An antibody Fv against a bacterial ArsR-family regulator

The binder covers a mostly helical surface, flanked by strands and loops, on a bacterial DNA-binding transcriptional regulator of the ArsR family. This surface mixes nonpolar side chains with acidic and other polar ones. All complexes described here are modeled, and the binding outcomes are predicted from them rather than measured.

Target sequence: MANQLSQLDQVFAALADPTRRAIVMRLCAGEASVGELADPFDMALPSFMKHIHVLEQSGLLQSEKSGRVRTCRLSPDALLSAEDWFQHQRAIWEARLDRFEAYVMKLKKERAAAKRPSKSAEKTTNKPSKRKGTE

Starting design: VH: EVQLVESGGGLVQPGGSLKLSCAASGFTFSSAWIHWVRQASGKGLEWVGRILTRLFEYATAYAASMRGRLTISRDDSKNTAFLQMNSLKSDDTAMYYCVIRGANKPHQWGQGTLVTVSS VL: DIVMTQSPLSLSVTPGEPASISCRSSQSLLSGNGKNQLEWYLQKPGQSPQPLIYLASNRASGVPDRFSGSGSGTDFTLKIIRVEAEDAGTYYCMQDFQFPLTFGQGTRLEIK

Co-folded model of the target and the binder:
Amino acid sequence: MANQLSQLDQVFAALADPTRRAIVMRLCAGEASVGELADPFDMALPSFMKHIHVLEQSGLLQSEKSGRVRTCRLSPDALLSAEDWFQHQRAIWEARLDRFEAYVMKLKKERAAAKRPSKSAEKTTNKPSKRKGTE
Amino acid sequence: EVQLVESGGGLVQPGGSLKLSCAASGFTFSSAWIHWVRQASGKGLEWVGRILTRLFEYATAYAASMRGRLTISRDDSKNTAFLQMNSLKSDDTAMYYCVIRGANKPHQWGQGTLVTVSS
Amino acid sequence: DIVMTQSPLSLSVTPGEPASISCRSSQSLLSGNGKNQLEWYLQKPGQSPQPLIYLASNRASGVPDRFSGSGSGTDFTLKIIRVEAEDAGTYYCMQDFQFPLTFGQGTRLEIK
Repeated sequence: MANQLSQLDQVFAALADPTRRAIVMRLCAGEASVGELADPFDMALPSFMKHIHVLEQSGLLQSEKSGRVRTCRLSPDALLSAEDWFQHQRAIWEARLDRFEAYVMKLKKERAAAKRPSKSAEKTTNKPSKRKGTE
Repeated sequence: EVQLVESGGGLVQPGGSLKLSCAASGFTFSSAWIHWVRQASGKGLEWVGRILTRLFEYATAYAASMRGRLTISRDDSKNTAFLQMNSLKSDDTAMYYCVIRGANKPHQWGQGTLVTVSS
Repeated sequence: DIVMTQSPLSLSVTPGEPASISCRSSQSLLSGNGKNQLEWYLQKPGQSPQPLIYLASNRASGVPDRFSGSGSGTDFTLKIIRVEAEDAGTYYCMQDFQFPLTFGQGTRLEIK
């Protein structure tokens, strides 16, 4: 449990940066070299590699060097864990709101029952009834 | 319980197109990553591609052999995922499964829909 | 791509006897959170694959305790303590450590 909490903390810390979020989103569409990932950014390669290192330590990506090319790939486990955390929180709050809604509906029903009109006597005397037979 | 029902398979000529559907129930569809996996008769399993959730802008990825011929999409309001296949070849003949996963759970598989590409 | 290699590819077992299937990956499946991203499936004739084991060692819901998974890194094993007739079919390992997801070639288990 402690390692999982620490890993999730690292994932959120890594995603708190717009550069790193853009890198992750690009990798959602498939693997890419470090060069391809760096192209959209106006920064020196050593500075860009710091972002890659943070993402690797968080478990969000993995990289592998083959010759002169370093290829990065998205790691499903870390990303899915963050999404699951959000879904869990959403489910908790939806359950709280459902209980509150049920309580409000109970109060409305009790309020309507207590306010049941005693003054709504029979009001249908204006409707024409069958004529008296003759006589 | 989780149910995944694929449909839209059938017989199609080489070069043709086909759109498969995966109707889902029993779980929060909008939170699930959707994969397509295929299996040719008497053969092993091959991942075809996947689509992520709205959180990740529905990003798609495809097997290298299928790139350019497939489009995976989803409609979260209908709990349905789709696999559009174009320029079909005879070696695309296979059972196609939709497969889902949430965190800390095993992948769940549909029953599959058969695609036959033959003249 | 991560290559998954199963052995044996075919296995014939007498009811009540144990069975063991090996799966080896071309790279480690151990993620940063200490979990191995490896699943085992059974595909019975005419059916879709059914999950047996996830995260290398956790039994999926409804799977009998005679099935167990073990291993870490690159070497994984599925064991069946006492094989029953209903266990016949083809067993696959799969990694979800990275995309694309890849599968072992399958192990056909036959009951004598």

HC and LC mark the binder's heavy and light chains, and residues without either label belong to the target. Numbering is sequential along each chain and follows no antibody scheme.

At the start, HC Trp33 rests on Pro76, Leu79 and Leu80 and hydrogen-bonds to Glu83. CDR-H2 reaches from Met25 and Cys28 to Glu83, CDR-L1 meets Gln7 and Asp77, and CDR-L3 touches Gln62 and Pro76. Each design is built on and compared with the baseline, the best design so far, which is initially the starting sequence.

1. Problem: Is the HC S31T/HC A103P/LC S31G design predicted to be a stronger binder? Solution: No, it is expected to bind about as well. In CDR-H1, HC Thr31 lies against Gln87 as serine does. In CDR-H3, HC Pro103 keeps the contact with Asp84 but loses Leu80, while LC position 31 in CDR-L1 only grazes Asp77 either way. Elsewhere, LC Phe99 gains Leu74 and HC Phe56 loses Glu83, so small effects may cancel. The baseline stays.

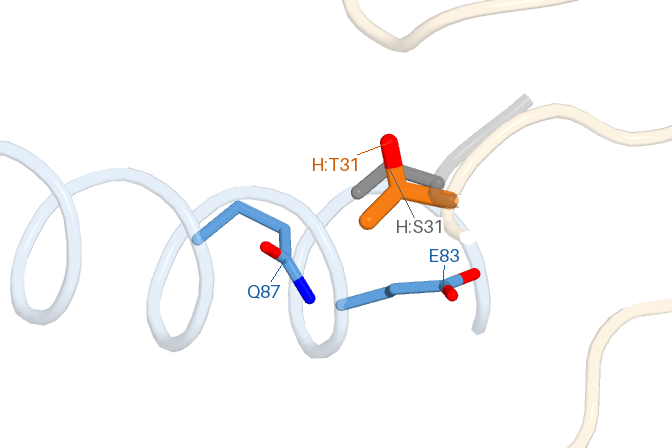
HC S31T beside Glu83 and Gln87, with the old side chain in gray, the new one in orange and target residues in blue. In every panel, a dashed line is a polar contact in that particular model; the description keeps to bonds found in a majority of the models.

2. Problem: Is predicted binding impaired by LC N33S? Solution: Not at all; it's enhanced. The CDR-L1 asparagine leans on Gln7 and hydrogen-bonds to Asp77. Serine gives up Gln7 but keeps the bond, and nearby LC Ser31 now also touches and hydrogen-bonds to Asp77. A smaller side chain may let the loop settle more closely around this carboxylate. This design becomes the baseline.

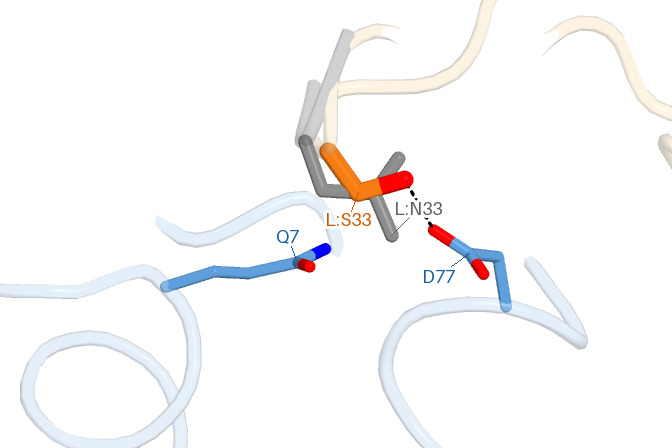
LC S33 replacing asparagine (N33S), with target residues Gln7 and Asp77.

3. Problem: Does the LC S33G design show enhanced predicted affinity over the baseline? Solution: No, comparable. Glycine lacks the hydroxyl that can bond to Asp77, and it merely brushes Asn3 and Gln7. Meanwhile, LC Phe97 gains a backbone hydrogen bond to Ser75, and LC Asp1 approaches the similarly charged Glu31. The bond from LC Ser33 therefore seems dispensable, or its loss is offset. Serine is retained.

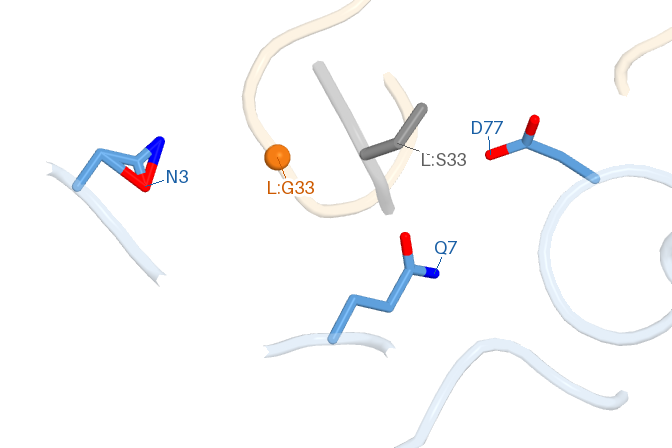
LC S33G with target residues Asn3, Gln7 and Asp77.

4. Problem: Is the LC G32K design modeled as a stronger binder? Solution: Yes, stronger. Glycine at this CDR-L1 position hardly reaches Gln7, whereas lysine lies against Gly59 in a target loop. No salt bridge appears, so the benefit plausibly comes from the long side chain covering more surface. The change is carried into the baseline.

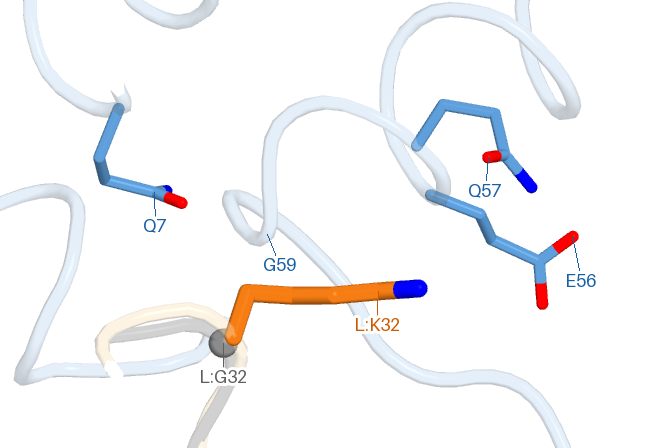
LC G32K with target residues Gln7, Glu56, Gln57 and Gly59.

5. Problem: Is predicted binding impaired by HC W33E/HC F56N/LC Q37H? Solution: Yes, severely. In the baseline, HC Trp33 of CDR-H1 covers Pro76, Leu79 and Leu80 and bonds to Glu83, HC Phe56 of CDR-H2 rests on Leu79 and Glu83, and LC Gln37 of CDR-L1 bonds to Asp77. The new design cannot be placed reliably on the target, so its contacts are unknown. Removing two aromatic side chains and adding negative charge near Glu83 are plausible costs, but no single change can be blamed. All three are dropped.

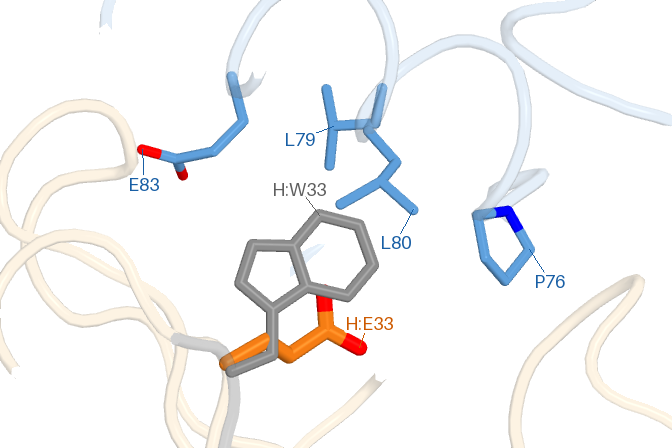
HC W33E, overlaid on the earlier design's pose, with Pro76, Leu79, Leu80 and Glu83.

6. Problem: Does the LC K35R design show higher computed affinity than the baseline? Solution: No, the two are comparable. The CDR-L1 lysine has no lasting contact with the target, while arginine forms a salt bridge with Asp77. The attraction may be offset by the cost of taking water away from both charges. The baseline is unchanged.

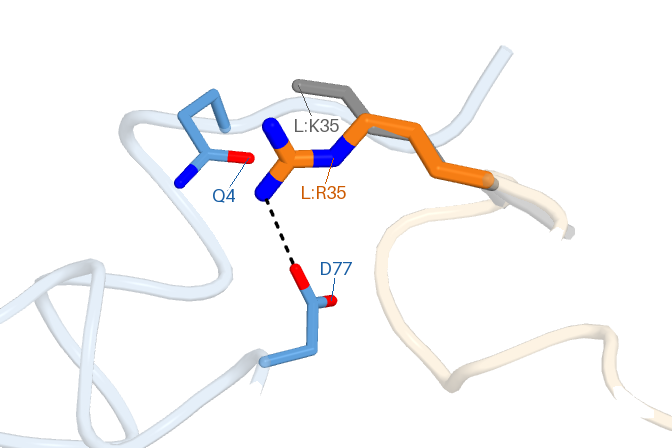
LC K35R with target residues Gln4 and Asp77.

7. Problem: Is the HC L52A/HC A103F/LC Q27K design expected to be a stronger binder? Solution: No, it's predicted to be weaker. Shortening HC Leu52 in CDR-H2 removes its contact with Cys28. HC Phe103 adds Leu80 and Ser81 to alanine's contact with Asp84, and LC position 27 in CDR-L1 shifts from skimming Glu64 to skimming Gln62 and Ser63. HC Arg101 and LC Lys35 gain salt bridges to Asp77, but LC Ser31 loses its hold on that residue and HC Trp33 leaves Pro76. These losses may outweigh the gains, although the changes cannot be judged separately. None is kept.

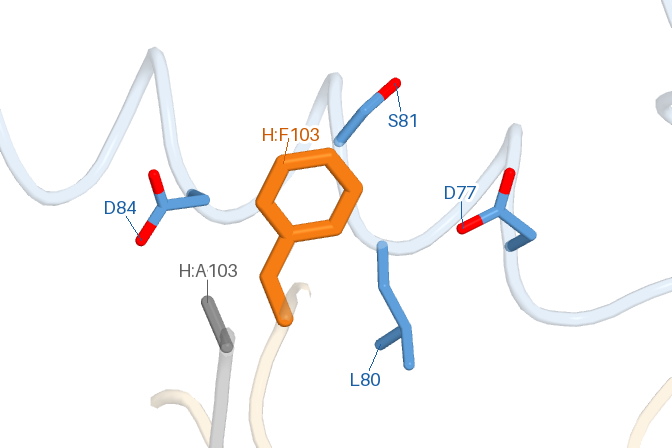
HC A103F with target residues Asp77, Leu80, Ser81 and Asp84.

8. Problem: Is modeled binding impaired by HC L55Q? Solution: Yes, impaired. This CDR-H2 leucine fits against Glu83 and Phe86, whereas glutamine only grazes Glu83. HC Phe56 picks up Cys28, apparently without making up the difference. A polar amide probably suits the surface beside Phe86 less well than a nonpolar side chain. Leucine stays.

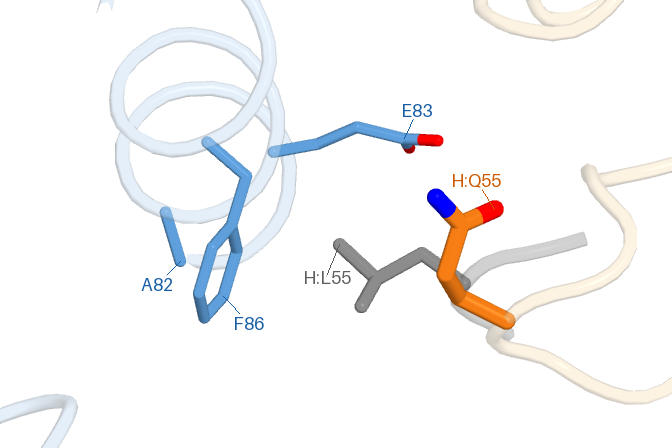
HC L55Q with target residues Ala82, Glu83 and Phe86.

9. Problem: Does the LC Q37Y design show enhanced predicted affinity over the baseline? Solution: No, diminished. Tyrosine touches and hydrogen-bonds to Asp77 as glutamine does, and LC Gln98 even gains a hydrogen bond to Arg73. The contacts do not explain the decline. The baseline keeps glutamine.

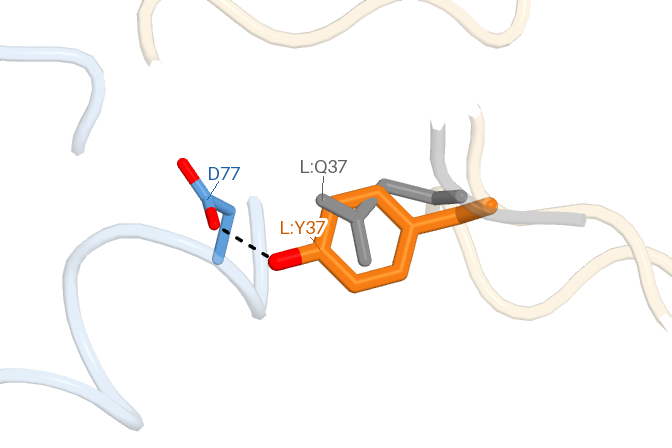
LC Q37Y with target residue Asp77.

10. Problem: Is the HC S31K/HC F56A/HC A59V design predicted to be a stronger binder? Solution: No, it's computed to be far weaker. HC Lys31 maintains contact with Gln87, and HC Val59 in CDR-H2 touches Ala29 in addition to Cys28. HC Ala56, however, loses the ring's contacts with Leu79 and Glu83 and scarcely reaches Met25. The missing ring is a likely cause, though this design does not isolate it. The baseline stands.

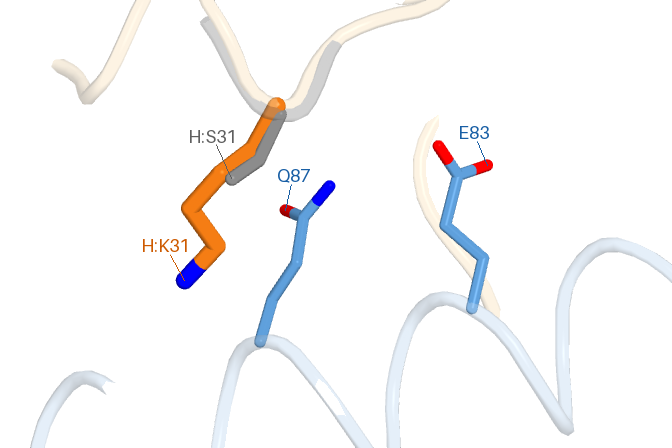
HC S31K with target residues Glu83 and Gln87.

11. Problem: Is predicted binding impaired by HC S31V? Solution: Yes, it is. Valine sits against Gln87 just as serine does, so the contacts offer no explanation. Trading a hydroxyl for a purely nonpolar group beside glutamine could be unfavorable, but that is conjecture. The change is discarded.

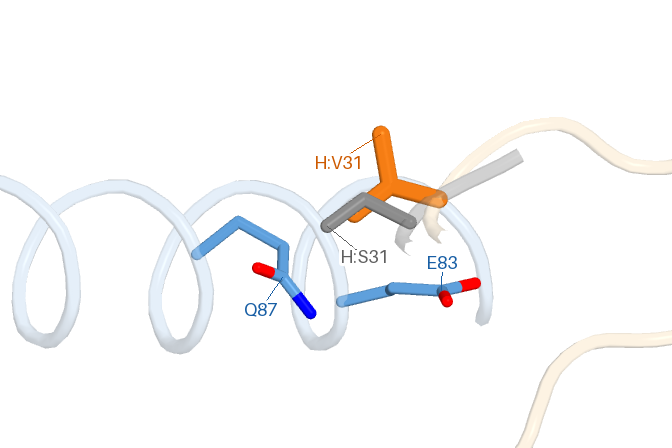
HC S31V with target residues Glu83 and Gln87.

12. Problem: Does the HC S31Y/HC G102R/LC K35R design show enhanced modeled affinity over the baseline? Solution: Yes, enhanced. HC Tyr31 keeps the contact with Gln87 and adds a backbone hydrogen bond to it. HC Arg102 in CDR-H3, like glycine, only brushes Leu80. LC Arg35 replaces a disengaged lysine, forming a salt bridge with Asp77 and a hydrogen bond to Ser81. Elsewhere, HC Phe56 gains Cys28, HC Leu55 loses Phe86, and HC Arg54 nears the similarly charged Arg90. Because LC K35R alone makes little difference, the gain probably involves one or both HC changes, perhaps acting together with it. All three enter the baseline.

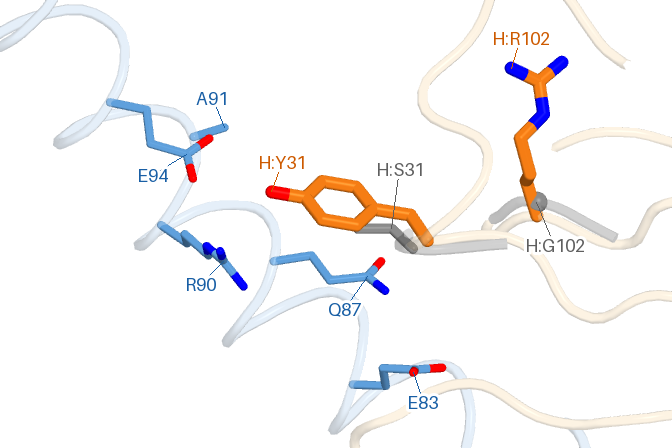
HC S31Y/HC G102R with target residues Glu83, Gln87, Arg90, Ala91 and Glu94.

13. Problem: Is the LC F97V design expected to be a stronger binder? Solution: No, it's modeled as a weaker one. The CDR-L3 phenylalanine presses against Gln62 on a target strand. Valine only skims Gln62, Leu74, Ser75 and Pro76, which suggests that it is too short to replace the ring's broad face. Phenylalanine is retained.

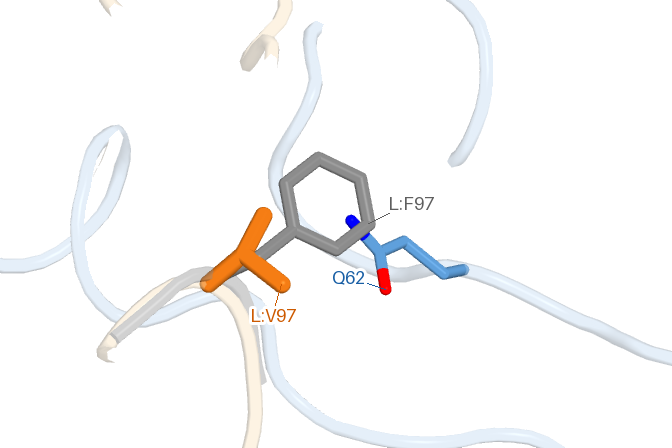
LC F97V with target residue Gln62.

14. Problem: Is predicted binding impaired by LC F99H? Solution: No, it's roughly preserved. Phenylalanine at this CDR-L3 position covers Leu74 and Pro76, while histidine keeps only Pro76. LC Phe97 gains a backbone hydrogen bond to Gln62, HC Arg54 no longer sits close to Arg90, and HC Ala103 loses Leu80. A smaller, more polar ring seems tolerable, perhaps because these shifts balance. The baseline stays.

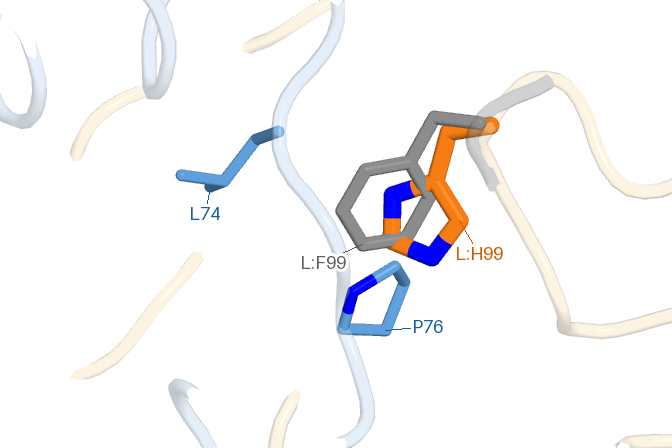
LC F99H with target residues Leu74 and Pro76.

The best design overall is design 12, which carries HC S31Y/HC G102R/LC G32K/LC N33S/LC K35R relative to the start. It is predicted to bind far better than the starting design, and its interface is modeled with confidence.

Final sequence: VH: EVQLVESGGGLVQPGGSLKLSCAASGFTFSYAWIHWVRQASGKGLEWVGRILTRLFEYATAYAASMRGRLTISRDDSKNTAFLQMNSLKSDDTAMYYCVIRRANKPHQWGQGTLVTVSS VL: DIVMTQSPLSLSVTPGEPASISCRSSQSLLSKSGRNQLEWYLQKPGQSPQPLIYLASNRASGVPDRFSGSGSGTDFTLKIIRVEAEDAGTYYCMQDFQFPLTFGQGTRLEIK

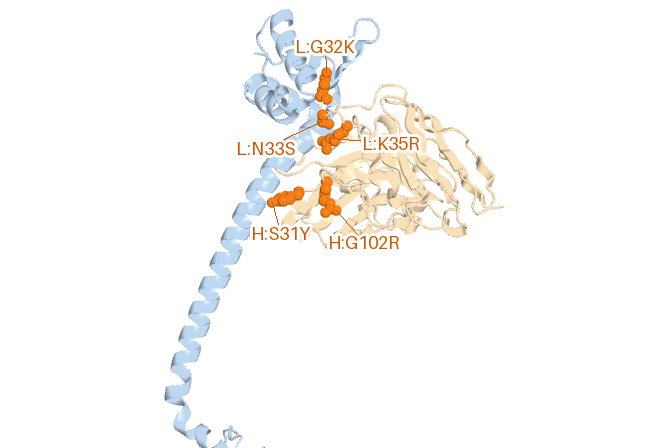
The whole final complex, with the target in pale blue, the binder in pale orange and side chains that differ from the start as orange spheres.

The predictions favor a binder that covers the target's Cys28, Pro76, Leu79 and Leu80 with aromatic and nonpolar side chains, here HC Trp33, HC Leu52 and HC Phe56. Beside them, HC Leu55 rests against Glu83, which takes hydrogen bonds from HC Trp33 and HC Thr53. In CDR-L3, phenylalanine is preferred over valine at LC position 97, against Gln62, while LC position 99 accepts either phenylalanine or histidine over Pro76.

Around Asp77, the favored design supplies hydrogen-bond donors, including LC Ser31 and LC Gln37, with a small residue at LC position 33. A long lysine at LC position 32 extends coverage to Gln57, Ser58 and Gly59. HC Tyr31, HC Arg102 and LC Arg35 are supported only as a set.

The predictions argue against glutamine at HC position 55, valine at HC position 31 and tyrosine at LC position 37. They argue most strongly against the combinations that strip aromatic side chains from the HC interface, both of which remove HC Phe56. An added salt bridge or hydrogen bond does not by itself ensure better predicted binding, so polar contacts are best added with the nonpolar contacts left in place.